# Reading a Nanobody Interface, Substitution by Substitution

The target is a RidA family protein from Streptomycetaceae.

Target sequence: MTLDEDLTLIDRLRLREFPAVPGRSGMVESGPGYHIAGLRVSEEFWDADAAEVAEAEEEFTAELTALVQALSLRWGAPETVDLTAQLERSAQGLPVRPPLDTLCGYVPRMQGWRVQGRWIGVGVGQGARELPFQLVAAIGEEGV

Starting nanobody (VHH), with residues numbered sequentially along the chain: EVQLVESGGGLVQAGGSLRLSCVASGITSRLPFMAWYRQPPGNERDWVATIELFVTDYADSVKGRFTVSRDNAKNTLYLQMNSLEPEDTATYYCWDGLRDIWGQGTLVTVSS

This is the structural model for those sequences.
Amino acid sequence: MTLDEDLTLIDRLRLREFPAVPGRSGMVESGPGYHIAGLRVSEEFWDADAAEVAEAEEEFTAELTALVQALSLRWGAPETVDLTAQLERSAQGLPVRPPLDTLCGYVPRMQGWRVQGRWIGVGVGQGARELPFQLVAAIGEEGV
Amino acid sequence: EVQLVESGGGLVQAGGSLRLSCVASGITSRLPFMAWYRQPPGNERDWVATIELFVTDYADSVKGRFTVSRDNAKNTLYLQMNSLEPEDTATYYCWDGLRDIWGQGTLVTVSS
Repeated sequence: MTLDEDLTLIDRLRLREFPAVPGRSGMVESGPGYHIAGLRVSEEFWDADAAEVAEAEEEFTAELTALVQALSLRWGAPETVDLTAQLERSAQGLPVRPPLDTLCGYVPRMQGWRVQGRWIGVGVGQGARELPFQLVAAIGEEGV
Repeated sequence: EVQLVESGGGLVQAGGSLRLSCVASGITSRLPFMAWYRQPPGNERDWVATIELFVTDYADSVKGRFTVSRDNAKNTLYLQMNSLEPEDTATYYCWDGLRDIWGQGTLVTVSS
């Protein structure tokens, strides 16, 4: 997806009501209090060398930077959200607010905004060293 | 207190199908990073399939025959196994990659 397509999708999702039941349509997973979009997914790295992994990480980081800059022009500077606490809570089976209950498993840090009563976040994650990088956008309730 | 319980294993003829389930209990969060592994008799545990938020991946030996999926409303992970072969005989385990916990396993026996 292009940057313009990413921005259009984020605008649509932040205004869309949260469904009462979890569901997925294409690269969007939604449920009570959340929408999560997979904006881009890399190849996996089961047999990749370190240079291939580093190149992919650089590419996804650059795409995240461009997305954050574009959103910041609209909404101002983001807050950096470190998901370490949510990961620790989730690993212990303690409650974590959506969408962070899902995202803490593969996104270490997000850039977030509070816009018109909702939280909007973007980040790059990887569930394990062998798994793809994913550029994601997420919408939550304001108290996220 | 978080526990994974597999079910759906059994005896099936070659060419048949089974659907395995893995129910997570003792949690209030969704299951963001899960996998299936299998351990053939007398052998090491082998990776079968992984499911993340938007990514699924499969071992070469099961691609096109097995499908991993999940139902977040029920905290359940599934493995649909089609076109089963005797080489698929194993104890199948689910794994929660976030919490690094394993289920007890469910035995699948495929007869020729």

Every structure here, and every verdict that a change strengthens, weakens or preserves binding, comes from computation, not from a laboratory measurement.

## CDR3 beside target Leu87

Problem: The starting design is the first running best. In its CDR3, Leu98 packs against the target's Leu87. What happens with p.Leu98Val, which keeps the side chain hydrophobic but makes it smaller?

Solution: The substitution is computed to be neutral, and the running best stays as it is. Val98 only grazes the target's Leu87, Ser90 and Gly105. The shorter side chain probably reaches less far, yet it remains hydrophobic.

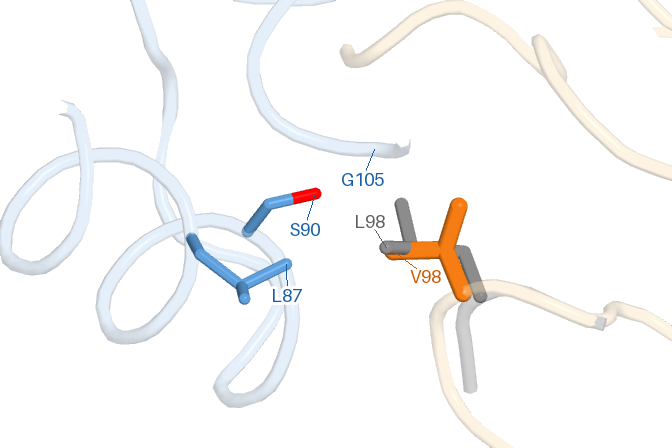
Close-up of p.Leu98Val, old side chain gray and new one orange, with target residues Leu87, Ser90 and Gly105 in blue. Here and below, any dashes link polar atoms that lie close in one sampled model; the text goes by what most predictions agree on, which may be fewer bonds.

## CDR1 and CDR2 across the target's strands

Problem: Four substitutions arrive together: p.Arg30Lys, p.Pro32Glu, p.Phe54Met and p.Asp57Ser. Arg30 packs on the target's Tyr34 and Asp101 and hydrogen-bonds to Thr102, which Pro32 also touches. Phe54 in CDR2 lies against target residues Arg24, Met27, Val28, Glu29, Ile36, Ala37 and Gly38. Asp57 sits near the target's Glu44, a like charge, and hydrogen-bonds to Trp46. Does the set help?

Solution: This mutant is predicted to bind more weakly, so none of the four is kept. The model does not place the new side chains reliably. One plausible cost is the exchange of aromatic Phe54 for flexible Met, but the mutant cannot separate the four effects.

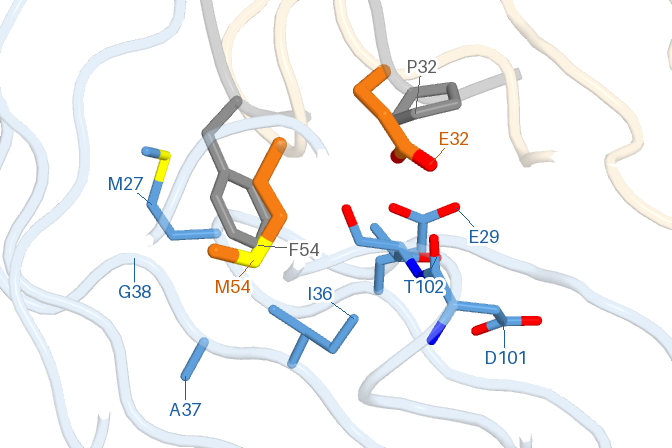
Close-up of p.Phe54Met and p.Pro32Glu, with target residues Met27, Glu29, Ile36, Ala37, Gly38, Asp101 and Thr102.

Problem: At the start of CDR1, Thr28 lightly touches the target's Gly93, Leu94 and Pro95. Does p.Thr28Ser, which removes one methyl group, matter?

Solution: No real change is predicted, and Thr28 remains in the running best. Ser28 still brushes the target's Leu94 and Pro95. A contact this light probably has little to lose.

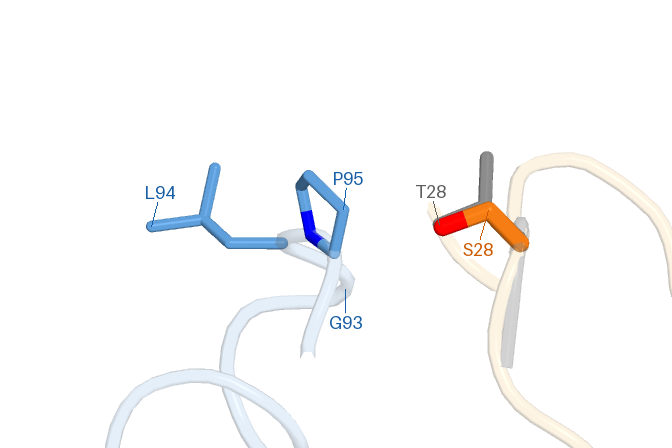
Close-up of p.Thr28Ser, with target residues Gly93, Leu94 and Pro95.

Problem: The next mutant combines p.Gly26Val, p.Pro32Gly, p.Phe54Asn and p.Asp57Gly. Gly26 makes only a slight contact with the target's Gly93, while Pro32, Phe54 and Asp57 hold the contacts already described. Can smaller or more polar residues serve at the last three positions?

Solution: The combination is computed to be unfavorable and is dropped. Its pose is too uncertain to list new contacts. Polar Asn54 is likely a poor match for a site lined by the target's Met27, Val28 and Ile36, though the other three substitutions may share the blame.

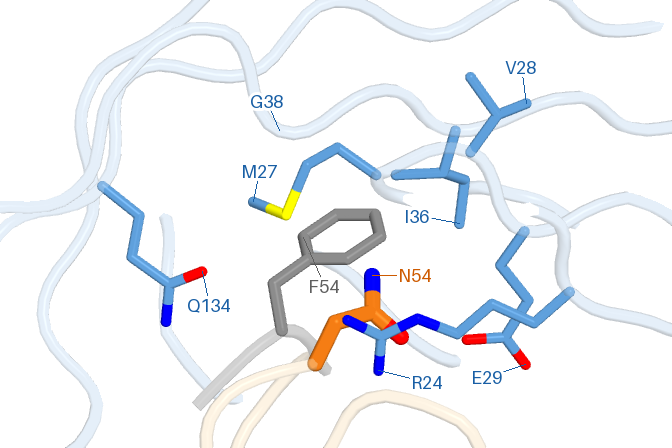
Close-up of p.Phe54Asn, the variant laid onto the earlier design's pose, with target residues Arg24, Met27, Val28, Glu29, Ile36, Gly38 and Gln134.

Problem: Leu53, next to Phe54, packs on the target's Ile36, Thr102 and Tyr106, while its backbone hydrogen-bonds to Arg24. Would p.Leu53Lys, a single substitution, be accepted?

Solution: It is predicted to bind more weakly, and Leu53 stays. The model offers no dependable position for Lys53. A positive charge probably suits neither the hydrophobic Ile36 nor the neighborhood of the target's own Arg24.

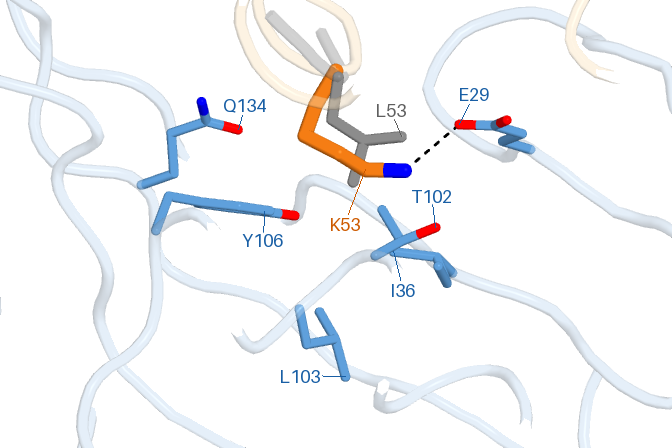
Close-up of p.Leu53Lys, with target residues Glu29, Ile36, Thr102, Leu103, Tyr106 and Gln134.

Problem: Glu52 packs on the target's Leu131 and hydrogen-bonds to Gln134. What does p.Glu52Trp do, trading a charge for a large aromatic ring?

Solution: The result is a predicted tie, so Glu52 is retained. Trp52 has no trustworthy placement, and the contacts therefore do not show how the loss of the acid is offset.

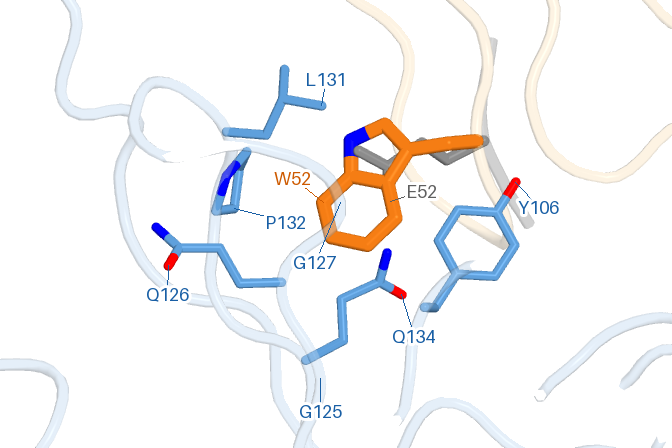
Close-up of p.Glu52Trp, with target residues Tyr106, Gly125, Gln126, Gly127, Leu131, Pro132 and Gln134.

Problem: Now p.Gly26Leu, p.Ser29Asp, p.Glu52Asp and p.Phe54Trp are introduced together. Gly26 and Ser29 touch the target only lightly, Ser29 near Ser90, Leu94 and Val96. Glu52 and Phe54 keep their earlier roles. Is a bigger aromatic residue at position 54 an advantage?

Solution: As a group, the substitutions are computed to be unfavorable, and the running best is unchanged. None of the new side chains is placed with confidence. Trp54 may be too bulky for the space Phe54 fills, but no single substitution is isolated here.

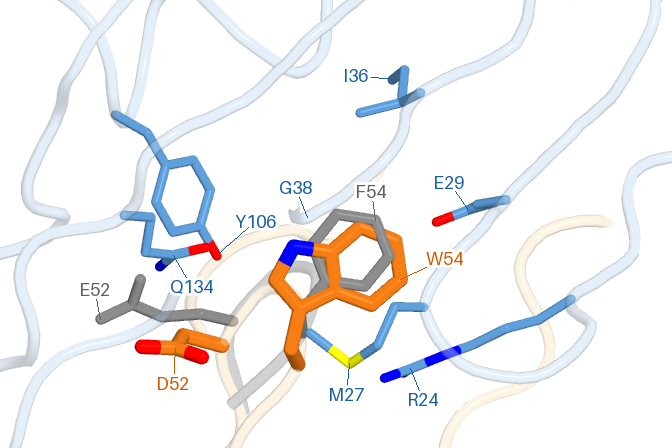
Close-up of p.Phe54Trp and p.Glu52Asp, with target residues Arg24, Met27, Glu29, Ile36, Gly38, Tyr106 and Gln134.

## The end of CDR2 and its neighbors

Problem: Asp57 places a negative charge near the target's Glu44 while hydrogen-bonding to Trp46. What does p.Asp57Ser do by itself?

Solution: This mutant is predicted to bind more tightly and becomes the running best, carrying Ser57 forward. Ser57 hydrogen-bonds to the target's Glu44, while binder residue Phe33 loses its packing on Ala128. The likely gain is that a neutral hydroxyl replaces a repelling charge.

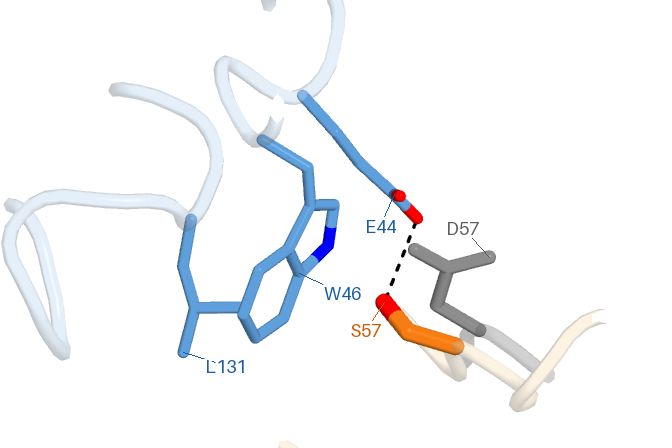
Close-up of p.Asp57Ser, with target residues Glu44, Trp46 and Leu131.

Problem: With Ser57 in place, Thr28 has no steady contact with the target. Does p.Thr28Ser behave differently in this background?

Solution: Again it is computed to be neutral, and Thr28 stays. Ser28 has no steady contact either. Elsewhere, Arg30 gains a hydrogen bond to the target's Tyr34, while Pro32 and Leu53 lose backbone hydrogen bonds to Tyr106 and Glu52 loses its packing there. The position probably lies too far out to matter much.

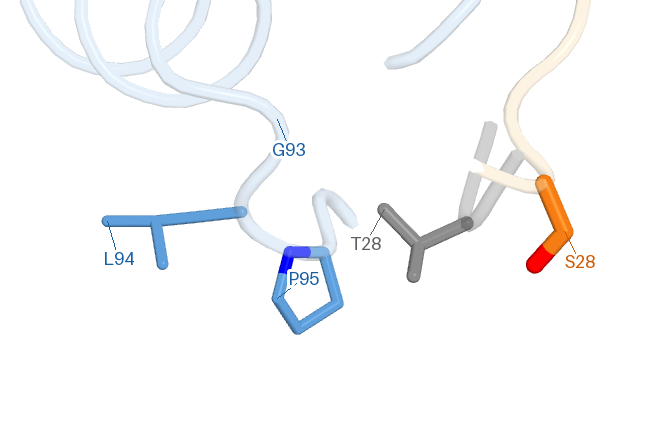
Close-up of p.Thr28Ser in the Ser57 background, with target residues Gly93, Leu94 and Pro95.

Problem: Glu52 now packs on the target's Tyr106 and Leu131 and hydrogen-bonds to Gln134. Can p.Glu52Leu, hydrophobic and uncharged, replace it?

Solution: Predicted binding is about level, so Glu52 remains. Leu52 packs on the target's Tyr106 and Gly127, and its backbone hydrogen-bonds to Gln134. Arg70 gains a salt bridge with the target's Glu29, but Leu53 loses packing on Glu29 and Thr102. These gains and losses may roughly cancel.

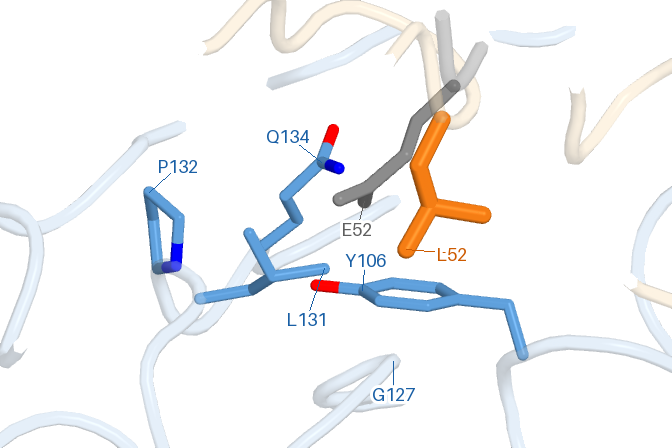
Close-up of p.Glu52Leu, with target residues Tyr106, Gly127, Leu131, Pro132 and Gln134.

Problem: In CDR1, Phe33 packs on the target's Leu131. Is an aromatic ring needed, or will p.Phe33Ile do?

Solution: The substitution is computed to make no clear difference, and Phe33 is kept. Ile33 packs on the target's Tyr106 and Gly127, while Arg30 exchanges a salt bridge with Asp101 for a hydrogen bond to Tyr34. In this pose, hydrophobic bulk may be enough.

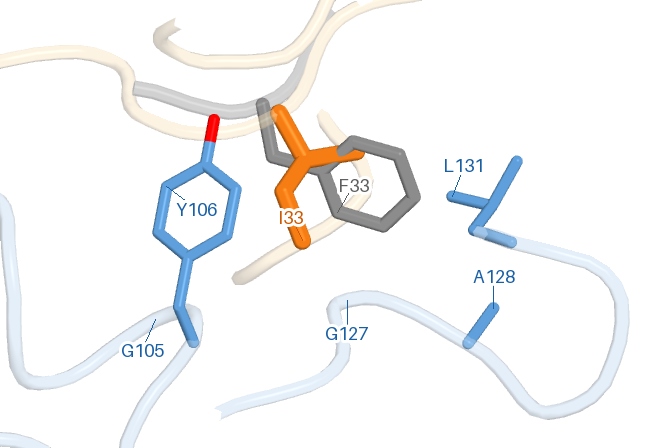
Close-up of p.Phe33Ile, with target residues Gly105, Tyr106, Gly127, Ala128 and Leu131.

## CDR3 and CDR1 around target Tyr106

Problem: Leu98 still packs on the target's Leu87. What does p.Leu98Ile do, keeping the size but moving the branch point?

Solution: It is computed to be favorable, and Ile98 joins Ser57 in the running best. Ile98 packs on the target's Leu87, Ser90 and Gly105, although Pro32 and Leu53 lose backbone hydrogen bonds to Tyr106. Its shape probably fills this spot better than Leu, and its size better than Val.

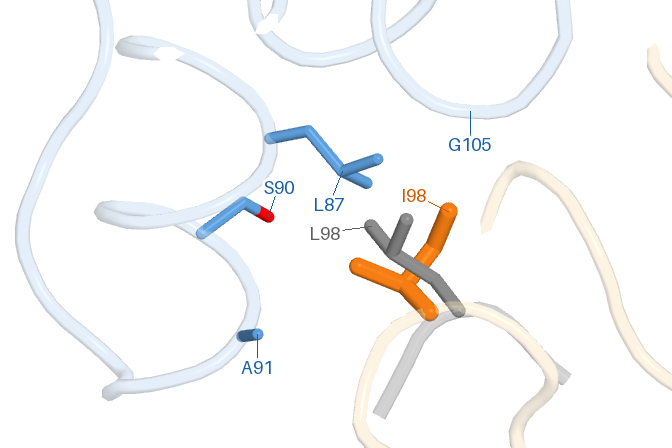
Close-up of p.Leu98Ile, with target residues Leu87, Ser90, Ala91 and Gly105.

Problem: Phe33 packs on the target's Gly127 and Leu131. What follows from p.Phe33Asp, which replaces the ring with a small charged group?

Solution: Little changes in the prediction, and Phe33 stays. Asp33 merely skims the target's Gly105 and Tyr106. The contacts do not explain why losing so much packing costs so little.

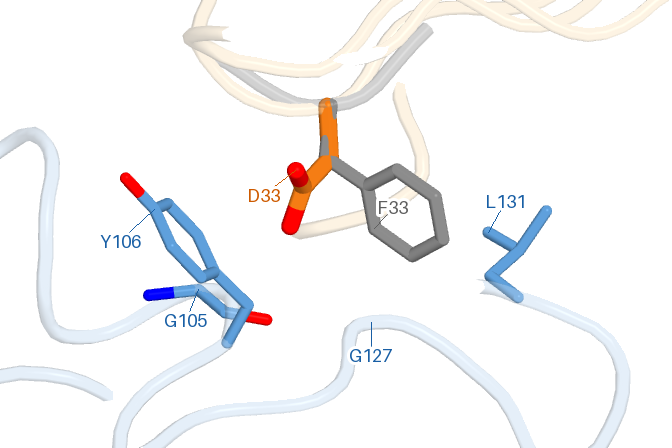
Close-up of p.Phe33Asp, with target residues Gly105, Tyr106, Gly127 and Leu131.

Problem: Four substitutions come together: p.Thr28Ser, p.Pro32Asn, p.Val55Ser and p.Gly97Tyr. Thr28 lightly touches the target's Gly93, Leu94 and Pro95; Pro32 packs on Thr102; Val55 packs on Val41, Pro132 and Gln134; Gly97 has no steady contact. How does the set fare?

Solution: This mutant is predicted to bind far more tightly, and all four are carried forward. The pose shifts. Asn32 keeps the contact with the target's Thr102, Ser55 hydrogen-bonds to Gln134, and Tyr97 packs on Gly127. Phe33 moves from Gly127 and Leu131 to Tyr106, and Arg70 forms a salt bridge with Glu29. Tyr97 likely contributes by adding an aromatic surface where Gly had no side chain, but the credit cannot be divided.

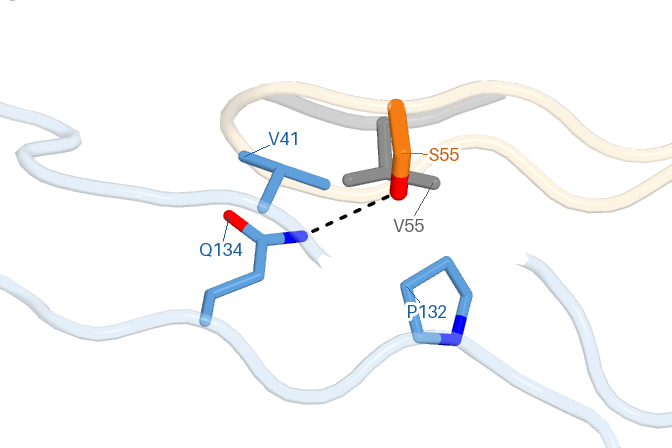
Close-up of p.Val55Ser, with target residues Val41, Pro132 and Gln134.

Problem: From this new running best, the next mutant takes p.Ser28His, p.Asn32Gln, p.Phe33Met and p.Tyr97Leu. Ser28 has no steady contact, Asn32 packs on the target's Thr102, Phe33 on Thr102 and Tyr106, and Tyr97 on Gly127. Can these replacements hold the new pose?

Solution: They are predicted to bind far more weakly, and all are rejected. Yet contacts are gained: His28 packs on the target's Leu94 and Pro95, and Gln32 hydrogen-bonds to Ser90 and to the backbone of Asp101. Met33 packs on Tyr106 and Gly127, but Leu97 has no steady contact. Losing two aromatic rings is a plausible cause, though not an isolated one.

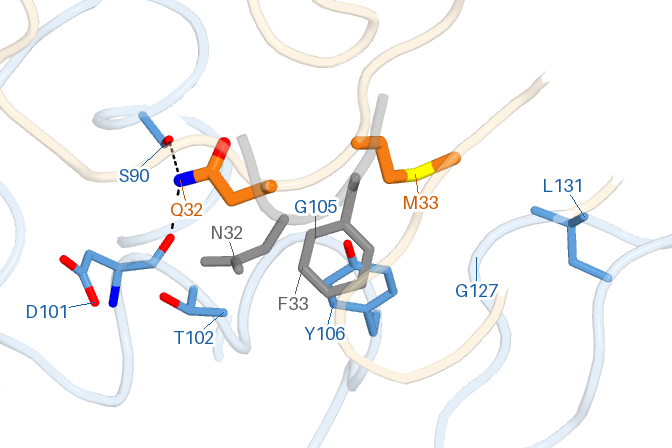
Close-up of p.Asn32Gln and p.Phe33Met, with target residues Ser90, Asp101, Thr102, Gly105, Tyr106, Gly127 and Leu131.

Problem: Phe33 now packs on the target's Thr102 and Tyr106. Does p.Phe33Asp, tried alone in the shifted pose, still make little difference?

Solution: Here it is computed to be strongly unfavorable, and Phe33 stays. Asp33 has only faint contact with the target's Thr102, Gly105 and Tyr106. New hydrogen bonds from Arg30 and Asn32 do not rescue it, and Arg70 loses its salt bridge with Glu29. The ring probably matters more now that it rests against aromatic Tyr106.

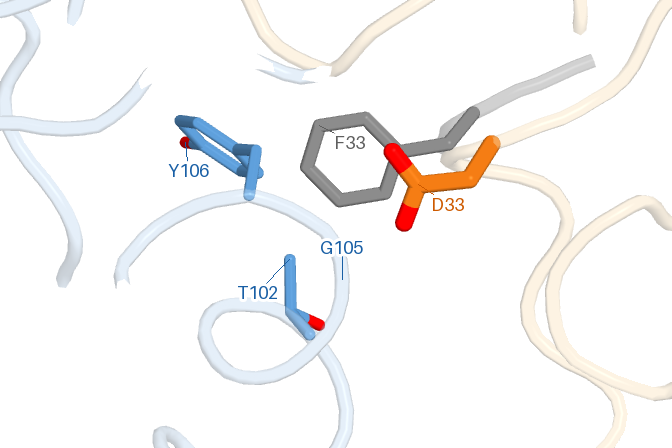
Close-up of p.Phe33Asp in the later background, with target residues Thr102, Gly105 and Tyr106.

## CDR2 from Thr50 to Ser55

Problem: The next set is p.Phe33Ile, p.Phe54Ile, p.Ser55Tyr and p.Ile98Ser. Phe54 covers its original target patch plus Gln134, to which Ser55 hydrogen-bonds. Phe33 keeps its place, and Ile98 packs on the target's Gly105 and Tyr106. Can the interface absorb all four?

Solution: The mutant is predicted to bind far more weakly and is discarded. The pose shifts again. Ile54 keeps packing only on the target's Met27, Ile36 and Gly38, and Ser98 has no steady contact. Tyr55 gains packing on Val41, Glu44 and Pro132 and a hydrogen bond to Glu44. Lost hydrophobic surface at positions 54 and 98 likely outweighs that gain, though the effects remain entangled.

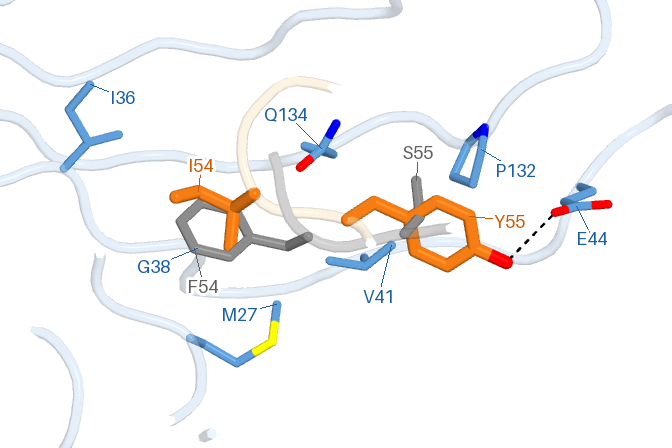
Close-up of p.Phe54Ile and p.Ser55Tyr, with target residues Met27, Ile36, Gly38, Val41, Glu44, Pro132 and Gln134.

Problem: Thr50, at the base of CDR2, packs on the target's Leu131. Would p.Thr50Leu strengthen this hydrophobic meeting?

Solution: It is predicted to bind more weakly, so Thr50 remains. Leu50 still packs on the target's Leu131, and Arg30 even gains a hydrogen bond to Tyr34. The contacts do not account for the loss; extra bulk at a tight spot is only a possibility.

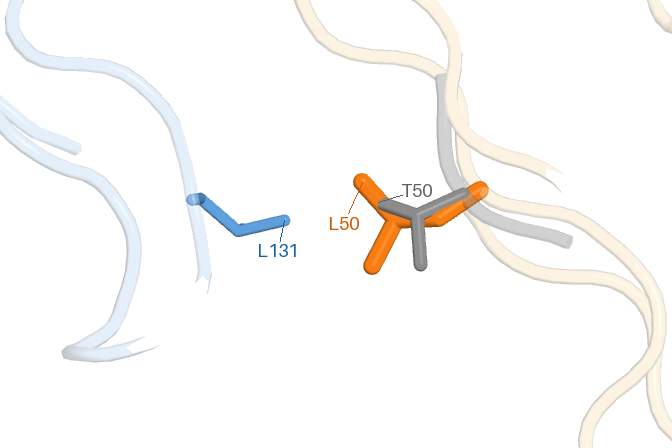
Close-up of p.Thr50Leu, with target residue Leu131.

The overall best design carries p.Thr28Ser, p.Pro32Asn, p.Val55Ser, p.Asp57Ser, p.Gly97Tyr and p.Leu98Ile, and is predicted to bind far more tightly than the starting nanobody.

Final sequence: EVQLVESGGGLVQAGGSLRLSCVASGISSRLNFMAWYRQPPGNERDWVATIELFSTSYADSVKGRFTVSRDNAKNTLYLQMNSLEPEDTATYYCWDYIRDIWGQGTLVTVSS

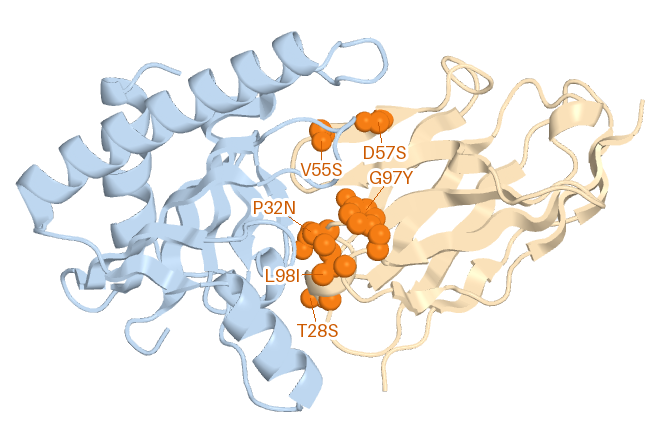
The whole final complex, target pale blue and binder pale orange, with side chains that differ from the start shown as orange spheres.

## What this target wants from a binder

The predictions favor a hydrophobic core in CDR2. Phe54 covers the target's broadest patch, from Arg24 to Gly38, and every mutant that replaces it, with Met, Asn, Trp or Ile, fares worse, though always alongside other substitutions. Leu53 beside it should not become Lys. Thr50 is better left alone than enlarged to Leu.

Near the target's Glu44, a small neutral residue that can hydrogen-bond is preferred: Ser57 improves on Asp57 when tested alone. Negative charge is best avoided there. Ser55, facing Gln134, belongs to the most successful set, but its own share is unknown.

Around the target's Tyr106, context decides. Phe33 can be replaced at little predicted cost in the earlier pose, but in the final one Asp33 is very costly. Ile98 is favored over Leu, while Val offers no gain over Leu. Tyr97 and Asn32 arrive with the largest improvement, and the mutant that replaces both, along with two other residues, loses heavily; neither is proven on its own.

Some positions are forgiving. Glu52 tolerates Trp or Leu, and position 28 accepts Thr or Ser with little predicted effect. Changes are better spent where the side chain meets the target firmly, and tested singly when the aim is to learn which one matters.